Tuning a minibinder against a Cellulomonas YCII-related protein

The target was a YCII-related domain-containing protein from Cellulomonas, possibly just one domain of it. Its site was a mostly helical stretch comprising G21, E22, Q23, A24, I26, A27, Y30, D31, R34 and R37.

Target sequence: MAMFVLLHVRGPAVPDGQTVGEQAGIAGHYDFLRRRRGAGQLVLAGPFLDTEGAGMTILEVESAEEAQRLAAHDDQAVVDGVLAVTVRPWRVVMSGS

Starting binder, 63 residues: MSFYERLFRAVSREEGEKARAVKEGKLSEEEMAAAIEEVAKKHKIPYSPGMADFAIDQFKAER

A model of the two together, with the target as the first chain:
Amino acid sequence: MAMFVLLHVRGPAVPDGQTVGEQAGIAGHYDFLRRRRGAGQLVLAGPFLDTEGAGMTILEVESAEEAQRLAAHDDQAVVDGVLAVTVRPWRVVMSGS
Amino acid sequence: MSFYERLFRAVSREEGEKARAVKEGKLSEEEMAAAIEEVAKKHKIPYSPGMADFAIDQFKAER
């Protein structure tokens, strides 16, 4: 098991003048998060407050290949182009209380 | 306004008693999710089980 950060941004299918949250397809992103939580893979998820449509999700999964597969193909919002995603491996060195 | 925000506000307004009950453990999450789905249908808001779960978690976190 290893940790990966999924960095989301506004996707190319979102029309000019509209937000990510105004796309019906955003519902698929919430379903993705629900599936990851149900599988015990969801560490944290939330929006960046300074950039519309931007956010991050931290997953704990078996490999980089699995993280990339889930990010790109299990998230219908990404499949539909409502969000775009980048996956980066990382690890905790220090955590606060 | 996002679809999630529209849903959350509509549920708060129309099912506030149930939202308080689920926070207090007096209503099951399954029953609350069913109420949320009905609100989404009434308002023609895109709905998914994930949005319902998110809304329930938000109701439980609010003061």
């Amino acid at each position: 098991m290893a940790m990966f950060v999924l960095l989301h941004v506004r996707g190319p299918a979102v029309p000019d003048g509209q937000t990510v949250g105004e796309q019906a397809g955003i519902a698929g992103h919430y379903d993705f998060l629900r599936r990851r939580r149900g599988a015990g893979q969801l560490v944290l998820a939330g929006p960046f407050l300074d950039t519309e449509g931007a956010g991050m999700t931290i997953l704990e999964v078996e490999s980089a290949e699995e993280a990339q597969r889930l990010a790109a193909h299990d998230d219908q919002a990404v499949v539909d182009g409502v969000l775009a995603v980048t996956v980066r491996p990382w690890r905790v060195v220090m955590s606060g209380s | 306004m996002s679809f999630y925000e529209r849903l959350f506000r509509a549920v708060s307004r129309e099912e506030g008693e149930k939202a308080r009950a689920v926070k207090e453990g007096k209503l099951s999450e399954e029953e609350m999710a069913a109420a949320i789905e009905e609100v989404a249908k009434k308002h023609k808001i895109p709905y998914s089980p994930g949005m319902a779960d998110f809304a329930i978690d938000q109701f439980k976190a609010e003061r």

The binder's N-terminus and first helix met target residues G21 to A24 and Y30, while its third helix and the preceding loop ran from target A24 to R37. Each step mutated the running best and was compared with it. All structures and binding effects here were computed, not measured, and could be mistaken.

Step 1 changed D to N at position 57, in the binder's third helix, where the aspartate formed a salt bridge with target R37. Predicted affinity fell sharply, and the variant could not be placed reliably on the target. Asparagine is nearly the same size but neutral, which suggested that the negative charge mattered.

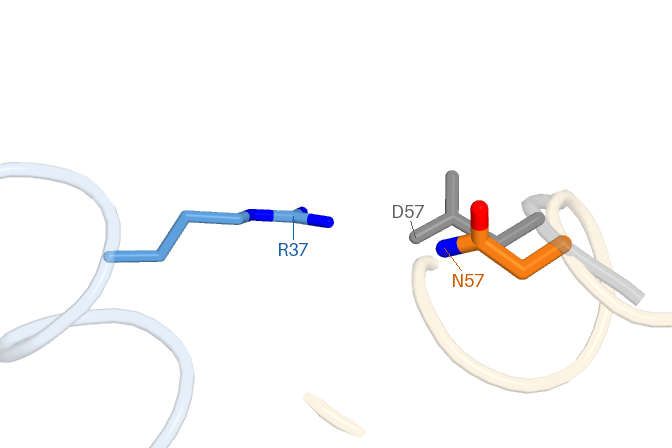
D to N at binder position 57 near target R37, overlaid on the earlier pose, with the old side chain gray, the new one orange and the target blue. In every panel, a dashed line is a polar contact in that particular model; some don't hold up in repeat predictions, and the text doesn't count them.

Step 2 combined Y to S at position 4, in the first helix, with F to Y at position 54, in the third. Both original rings rested against target Y30. The pair was predicted to diminish binding, and no dependable pose emerged. Each mutation made the surface facing Y30 more polar, a plausible cost, but their effects could not be separated.

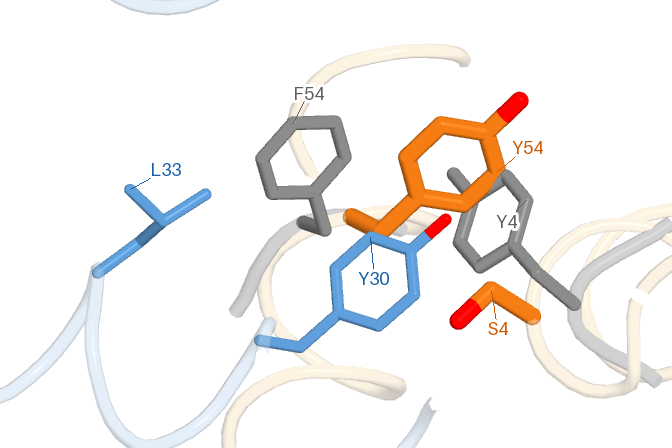
Y to S at position 4 and F to Y at position 54, overlaid on the earlier pose near target Y30 and L33.

Step 3 made G to D at position 50, early in the third helix, where the glycine backbone hydrogen-bonded to target D31. Predicted affinity dropped steeply, leaving the binding mode uncertain. A backbone this close to the target probably left little room for a side chain, and an acid beside D31 may have added repulsion.

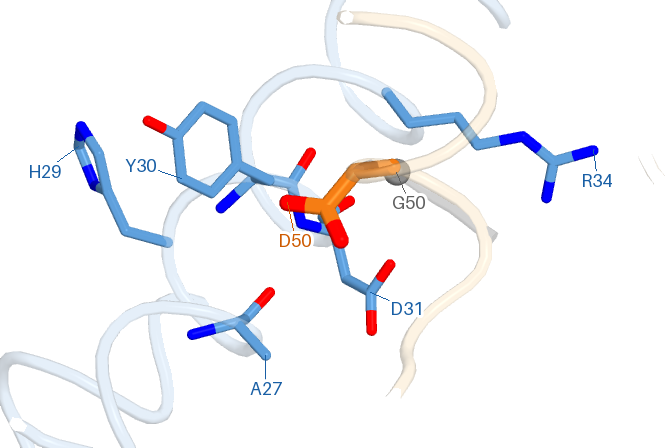
G to D at position 50, overlaid on the earlier pose near target Y30, D31 and R34.

Step 4 paired D to E at position 53 with A to L at position 55, both in the third helix. D53 lay against target R34 and formed salt bridges with R34 and R37, whereas A55 had no consistent target contact. Predicted affinity rose, and this became the running best. E53 kept the salt bridges and also packed against R37, as did binder F54, while L55 still made no lasting contact. Glutamate's longer reach may have helped, or leucine may have steadied the binder itself; neither was tested alone.

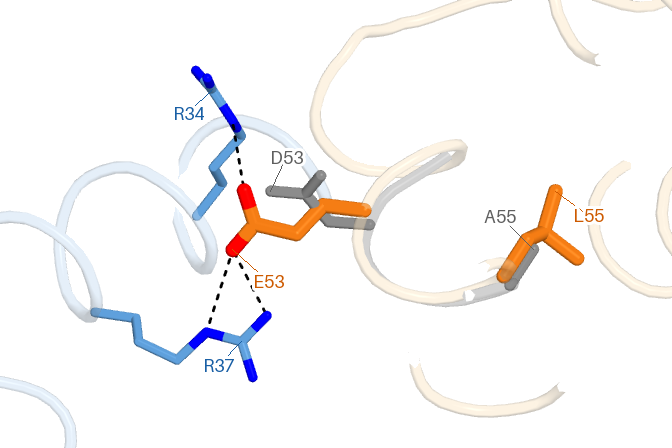
D to E at position 53 and A to L at position 55, with target R34 and R37.

Step 5 tried P to R at position 49, where the proline began the third helix and leaned on target R34. The mutation was predicted to diminish binding. R49 still touched R34 but brought a positive charge close to it, and binder E53 lost its packing against R37. Repulsion was a likely contributor, as was losing a rigid residue well suited to starting a helix.

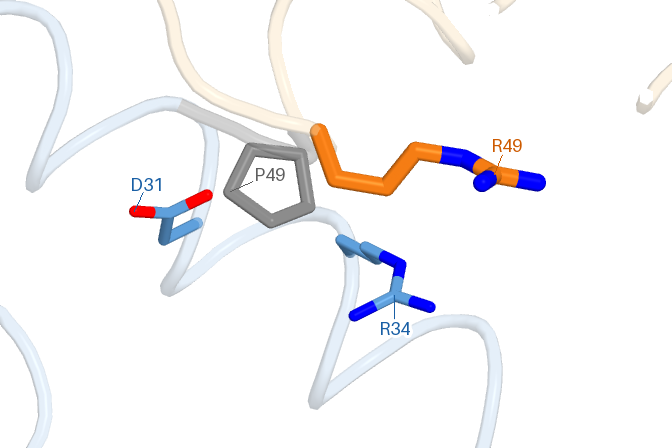
P to R at position 49, with target D31 and R34.

Step 6 made Y to V at position 4, replacing a ring that sat against target Y30. Predicted affinity rose, and the valine was carried forward. V4 still packed on Y30, although binder F54 no longer reached target L33 or R37. The contacts did not explain the gain; perhaps a compact, branched hydrophobe simply fitted more comfortably.

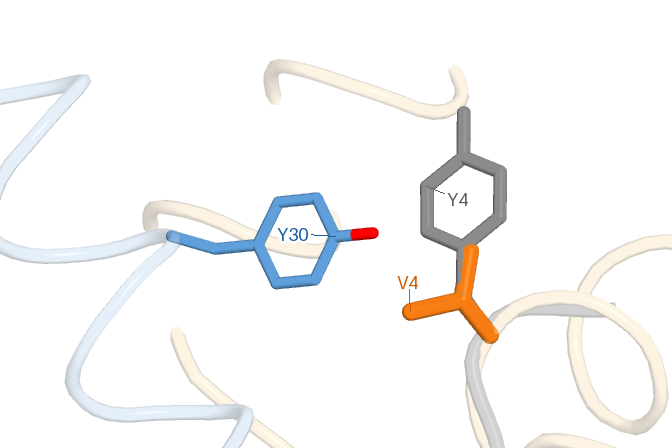
Y to V at position 4, with target Y30.

Step 7 joined V to A at position 4 with E to M at position 53. The valine touched target Y30, and the glutamate both packed and paired its charge with R34 and R37. Together they were predicted to diminish binding greatly. A4 still met Y30 and M53 still lay along the arginines, but without salt bridges. The smaller surface at position 4, the loss of polarity at 53, or both could have been responsible.

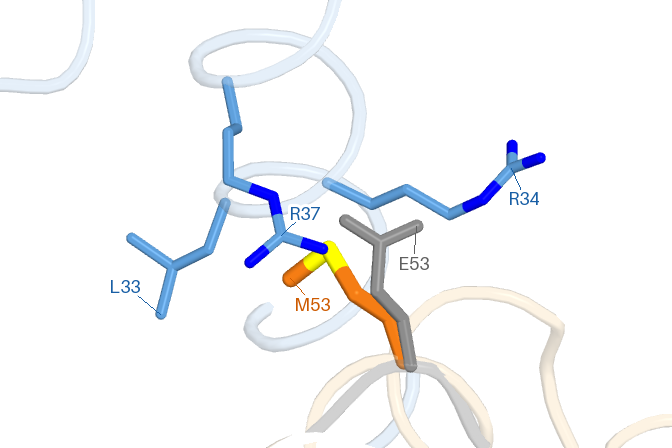
E to M at position 53, with target L33, R34 and R37.

Step 8 brought M to H at position 1 and S to M at position 48, both in loops. In the running best, the M1 backbone hydrogen-bonded to target E22, and S48 to target D31 and the backbone of A27. Predicted affinity fell a long way, with no trustworthy placement of the binder. Methionine is bulkier than serine and lacks its hydroxyl, making position 48 the likelier cause, though it was not isolated.

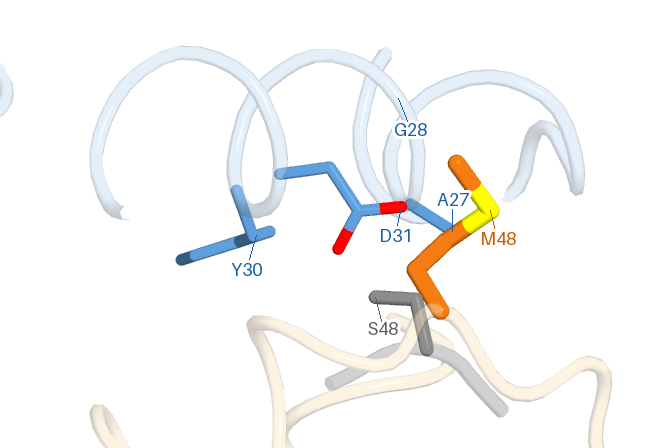
S to M at position 48, overlaid on the earlier pose near target A27, Y30 and D31.

Step 9 changed F to I at position 54, whose ring packed against target Y30. A large fall in predicted affinity followed. I54 still touched Y30, so the contact alone did not account for the loss. A flat ring may have matched the tyrosine better, and isoleucine, which branches next to the backbone, is somewhat less suited to the middle of a helix.

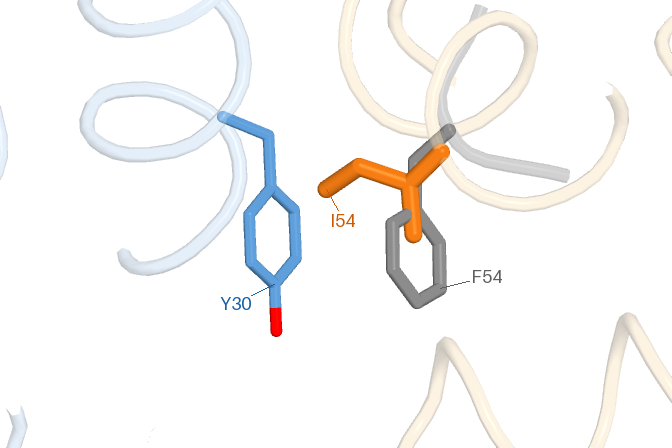
F to I at position 54, with target Y30.

Step 10 combined M to I at position 1 with G to A at position 50. The old residues hydrogen-bonded through their backbones to target E22 and D31, respectively. This was predicted to diminish binding severely, and the pose became unreliable. Given step 3, even a methyl group may have crowded position 50, although the terminal mutation could have contributed.

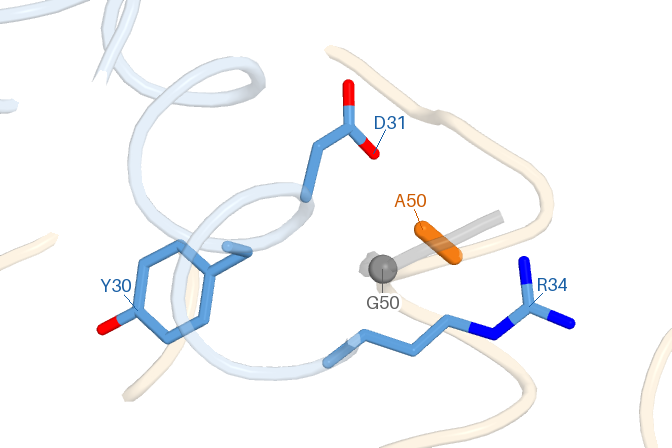
G to A at position 50, with target Y30, D31 and R34.

Step 11 made F to I at position 3, in the first helix. F3 shared a backbone-to-backbone hydrogen bond with target G21 and lay against E22, Q23 and A24. The mutation was predicted to boost binding and joined the running best. I3 kept the G21 bond and the packing on E22 and A24, but traded Q23 for I26, while binder M1 lost its bond to E22. Reaching the nonpolar I26 probably suited a hydrophobic side chain better than lying against glutamine.

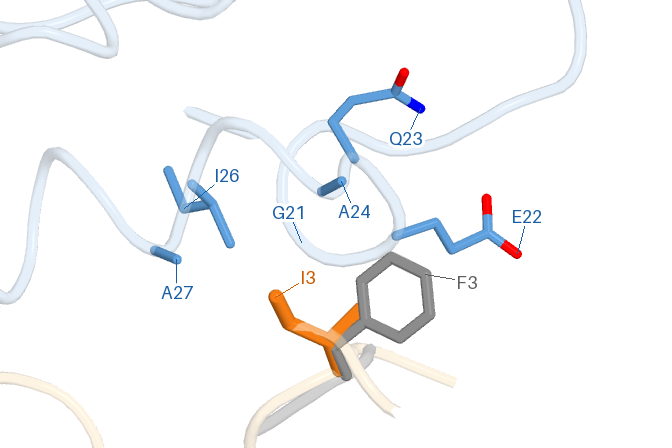
F to I at position 3, with target G21, E22, Q23, A24 and I26.

Step 12 tried E to Q at position 53, where the glutamate packed against target R34 and R37 and formed salt bridges with them. Predicted affinity held about level, and the running best kept E53. Q53 retained only the packing on R37. The charge therefore seemed dispensable here, given a polar side chain of similar length, so the lost salt bridges alone were unlikely to explain step 7.

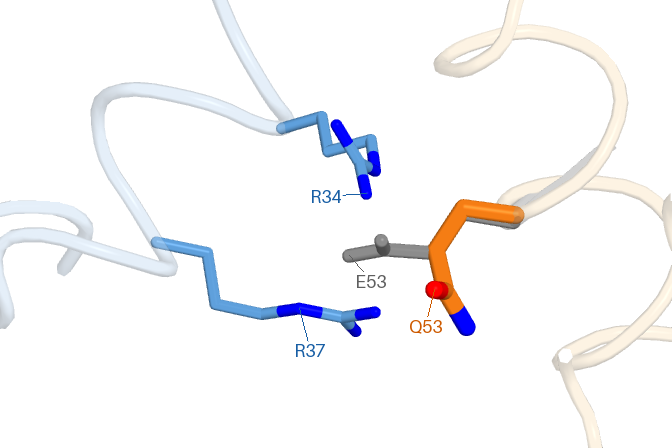
E to Q at position 53, with target R34 and R37.

Step 13 changed M to L at position 51, a third-helix residue nestled against target A27 and Y30. Predicted affinity fell. L51 touched the same residues, leaving no obvious explanation, though methionine's flexible, unbranched chain may have followed that surface more closely.

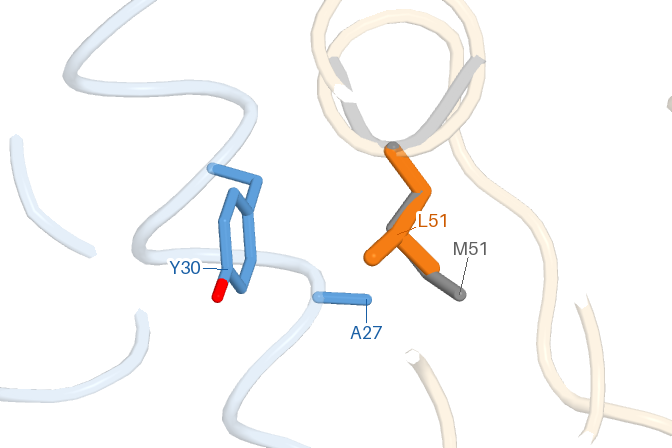
M to L at position 51, with target A27 and Y30.

Step 14 coupled G to A at position 50 with E to A at position 53. The glycine backbone bonded to target D31, and the glutamate engaged R34 and R37. The combination was predicted to diminish binding heavily, and no convincing complex was obtained. Crowding at position 50 would again fit, but alanine at 53 also gave up the length to lie along the arginines.

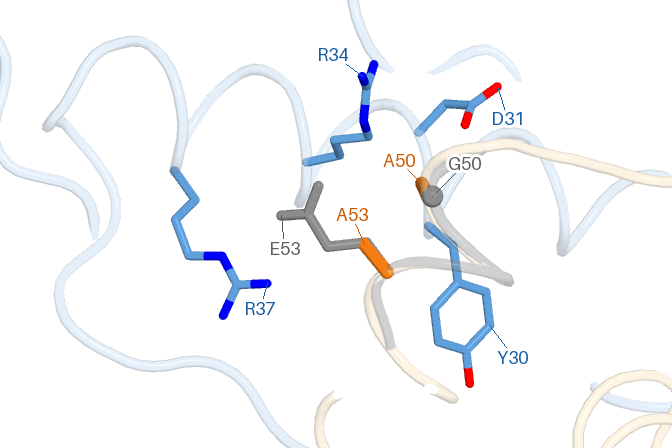
G to A at position 50 and E to A at position 53, overlaid on the earlier pose near target D31, R34 and R37.

Step 15 introduced M to G at position 1 and P to W at position 49. By now M1 only grazed target E22, while P49 rested on R34. Predicted affinity plunged. G1 likewise brushed E22, and W49 kept the R34 packing and gained a backbone hydrogen bond to D31, so the contacts did not explain the result. Losing proline's rigidity would fit both this and step 5, though the effect of G1 remained unknown.

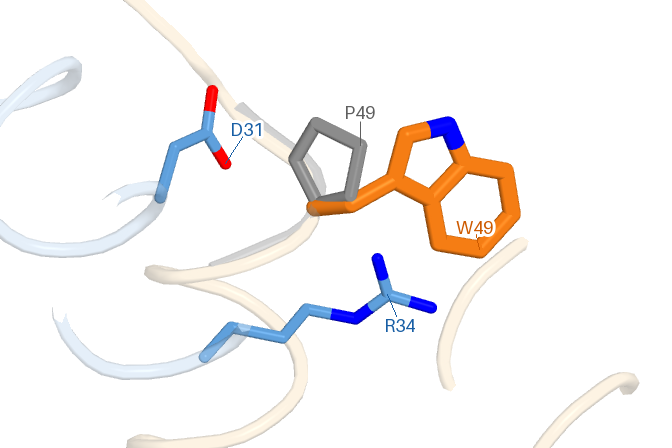
P to W at position 49, with target D31 and R34.

Step 16 made G to S at position 50, the residue whose backbone bonded to target D31. This was predicted to diminish binding sharply, and the binder's placement was again in doubt. Serine is small and neutral, so its failure pointed to a lack of room, or a need for glycine's backbone freedom, more than to charge.

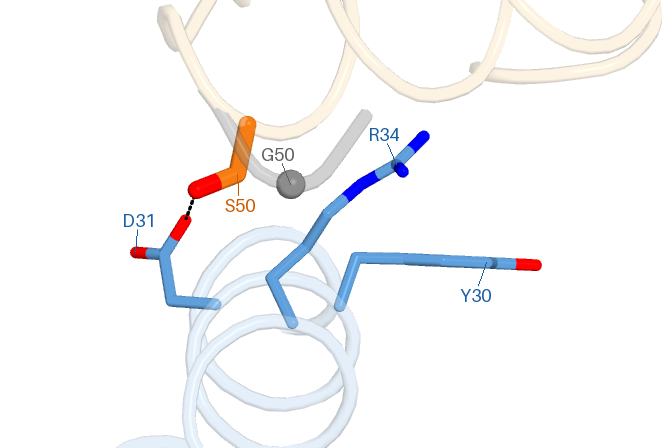
G to S at position 50, with target Y30, D31 and R34.

Step 17 paired S to V at position 2 with D to S at position 57. S2, just before the first helix, touched target G21, and D57 formed its salt bridge with R37. Predicted affinity fell steeply. V2 still met G21, but S57 had no stable target contact and binder I3 slipped off A24. Losing the salt bridge echoed step 1, although the valine may also have disturbed the start of the helix.

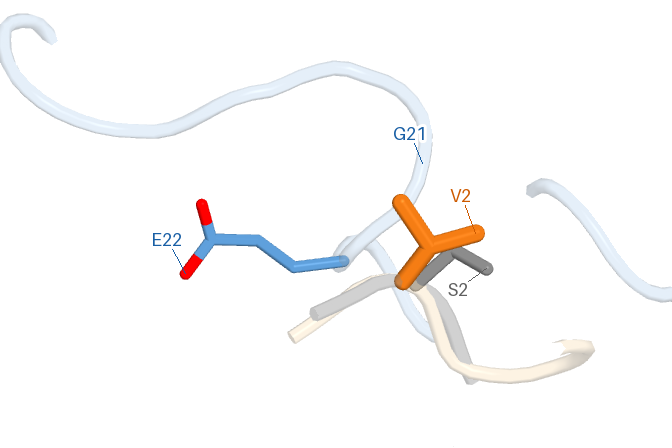
S to V at position 2, with target G21 and E22.

Step 18 changed I to A at position 3, which packed against target E22, A24 and I26 and bonded to the G21 backbone. The result was a large drop in predicted affinity. A3 preserved the backbone bond but none of the packing, suggesting that this position needed enough hydrophobic bulk to reach the target.

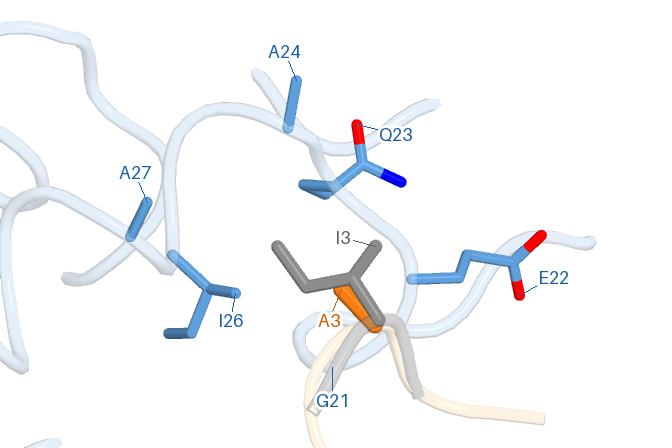
I to A at position 3, with target G21, E22, A24 and I26.

The overall best was the design from step 11. It carried F to I at position 3, Y to V at position 4, D to E at position 53 and A to L at position 55. Its predicted affinity was far above that of the start, and its interface was modelled with confidence.

Final binder: MSIVERLFRAVSREEGEKARAVKEGKLSEEEMAAAIEEVAKKHKIPYSPGMAEFLIDQFKAER

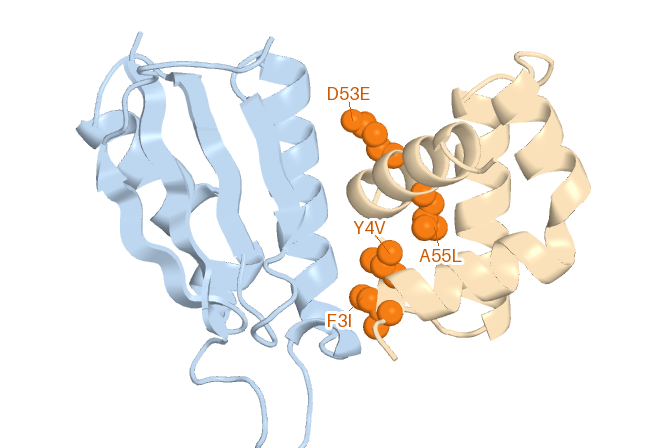
The final complex, with the target pale blue, the binder pale orange and side chains that differ from the start as orange spheres.

For this target, the predictions favored hydrophobic side chains of particular shapes over the stretch from G21 to Y30. Binder position 3 did best with isoleucine, reaching target I26 while its backbone bonded to G21. Around target Y30, they favored valine at position 4, methionine at 51 and phenylalanine at 54. Shrinking position 3 to alanine, or using leucine at 51 or isoleucine at 54, was predicted to weaken binding.

Near target D31, they favored keeping S48, P49 and G50, which offered a hydrogen-bonding hydroxyl, a rigid helix start and a close backbone approach. The evidence was strongest for glycine, since every variant that replaced it fared much worse, and weakest for serine, which was changed only in a pair. Facing target R34 and R37, they favored aspartate at position 57 and a long polar residue, glutamate or glutamine, at 53. The clearest things to avoid were a side chain at position 50, arginine at 49 beside target R34, and loss of the negative charge at 57.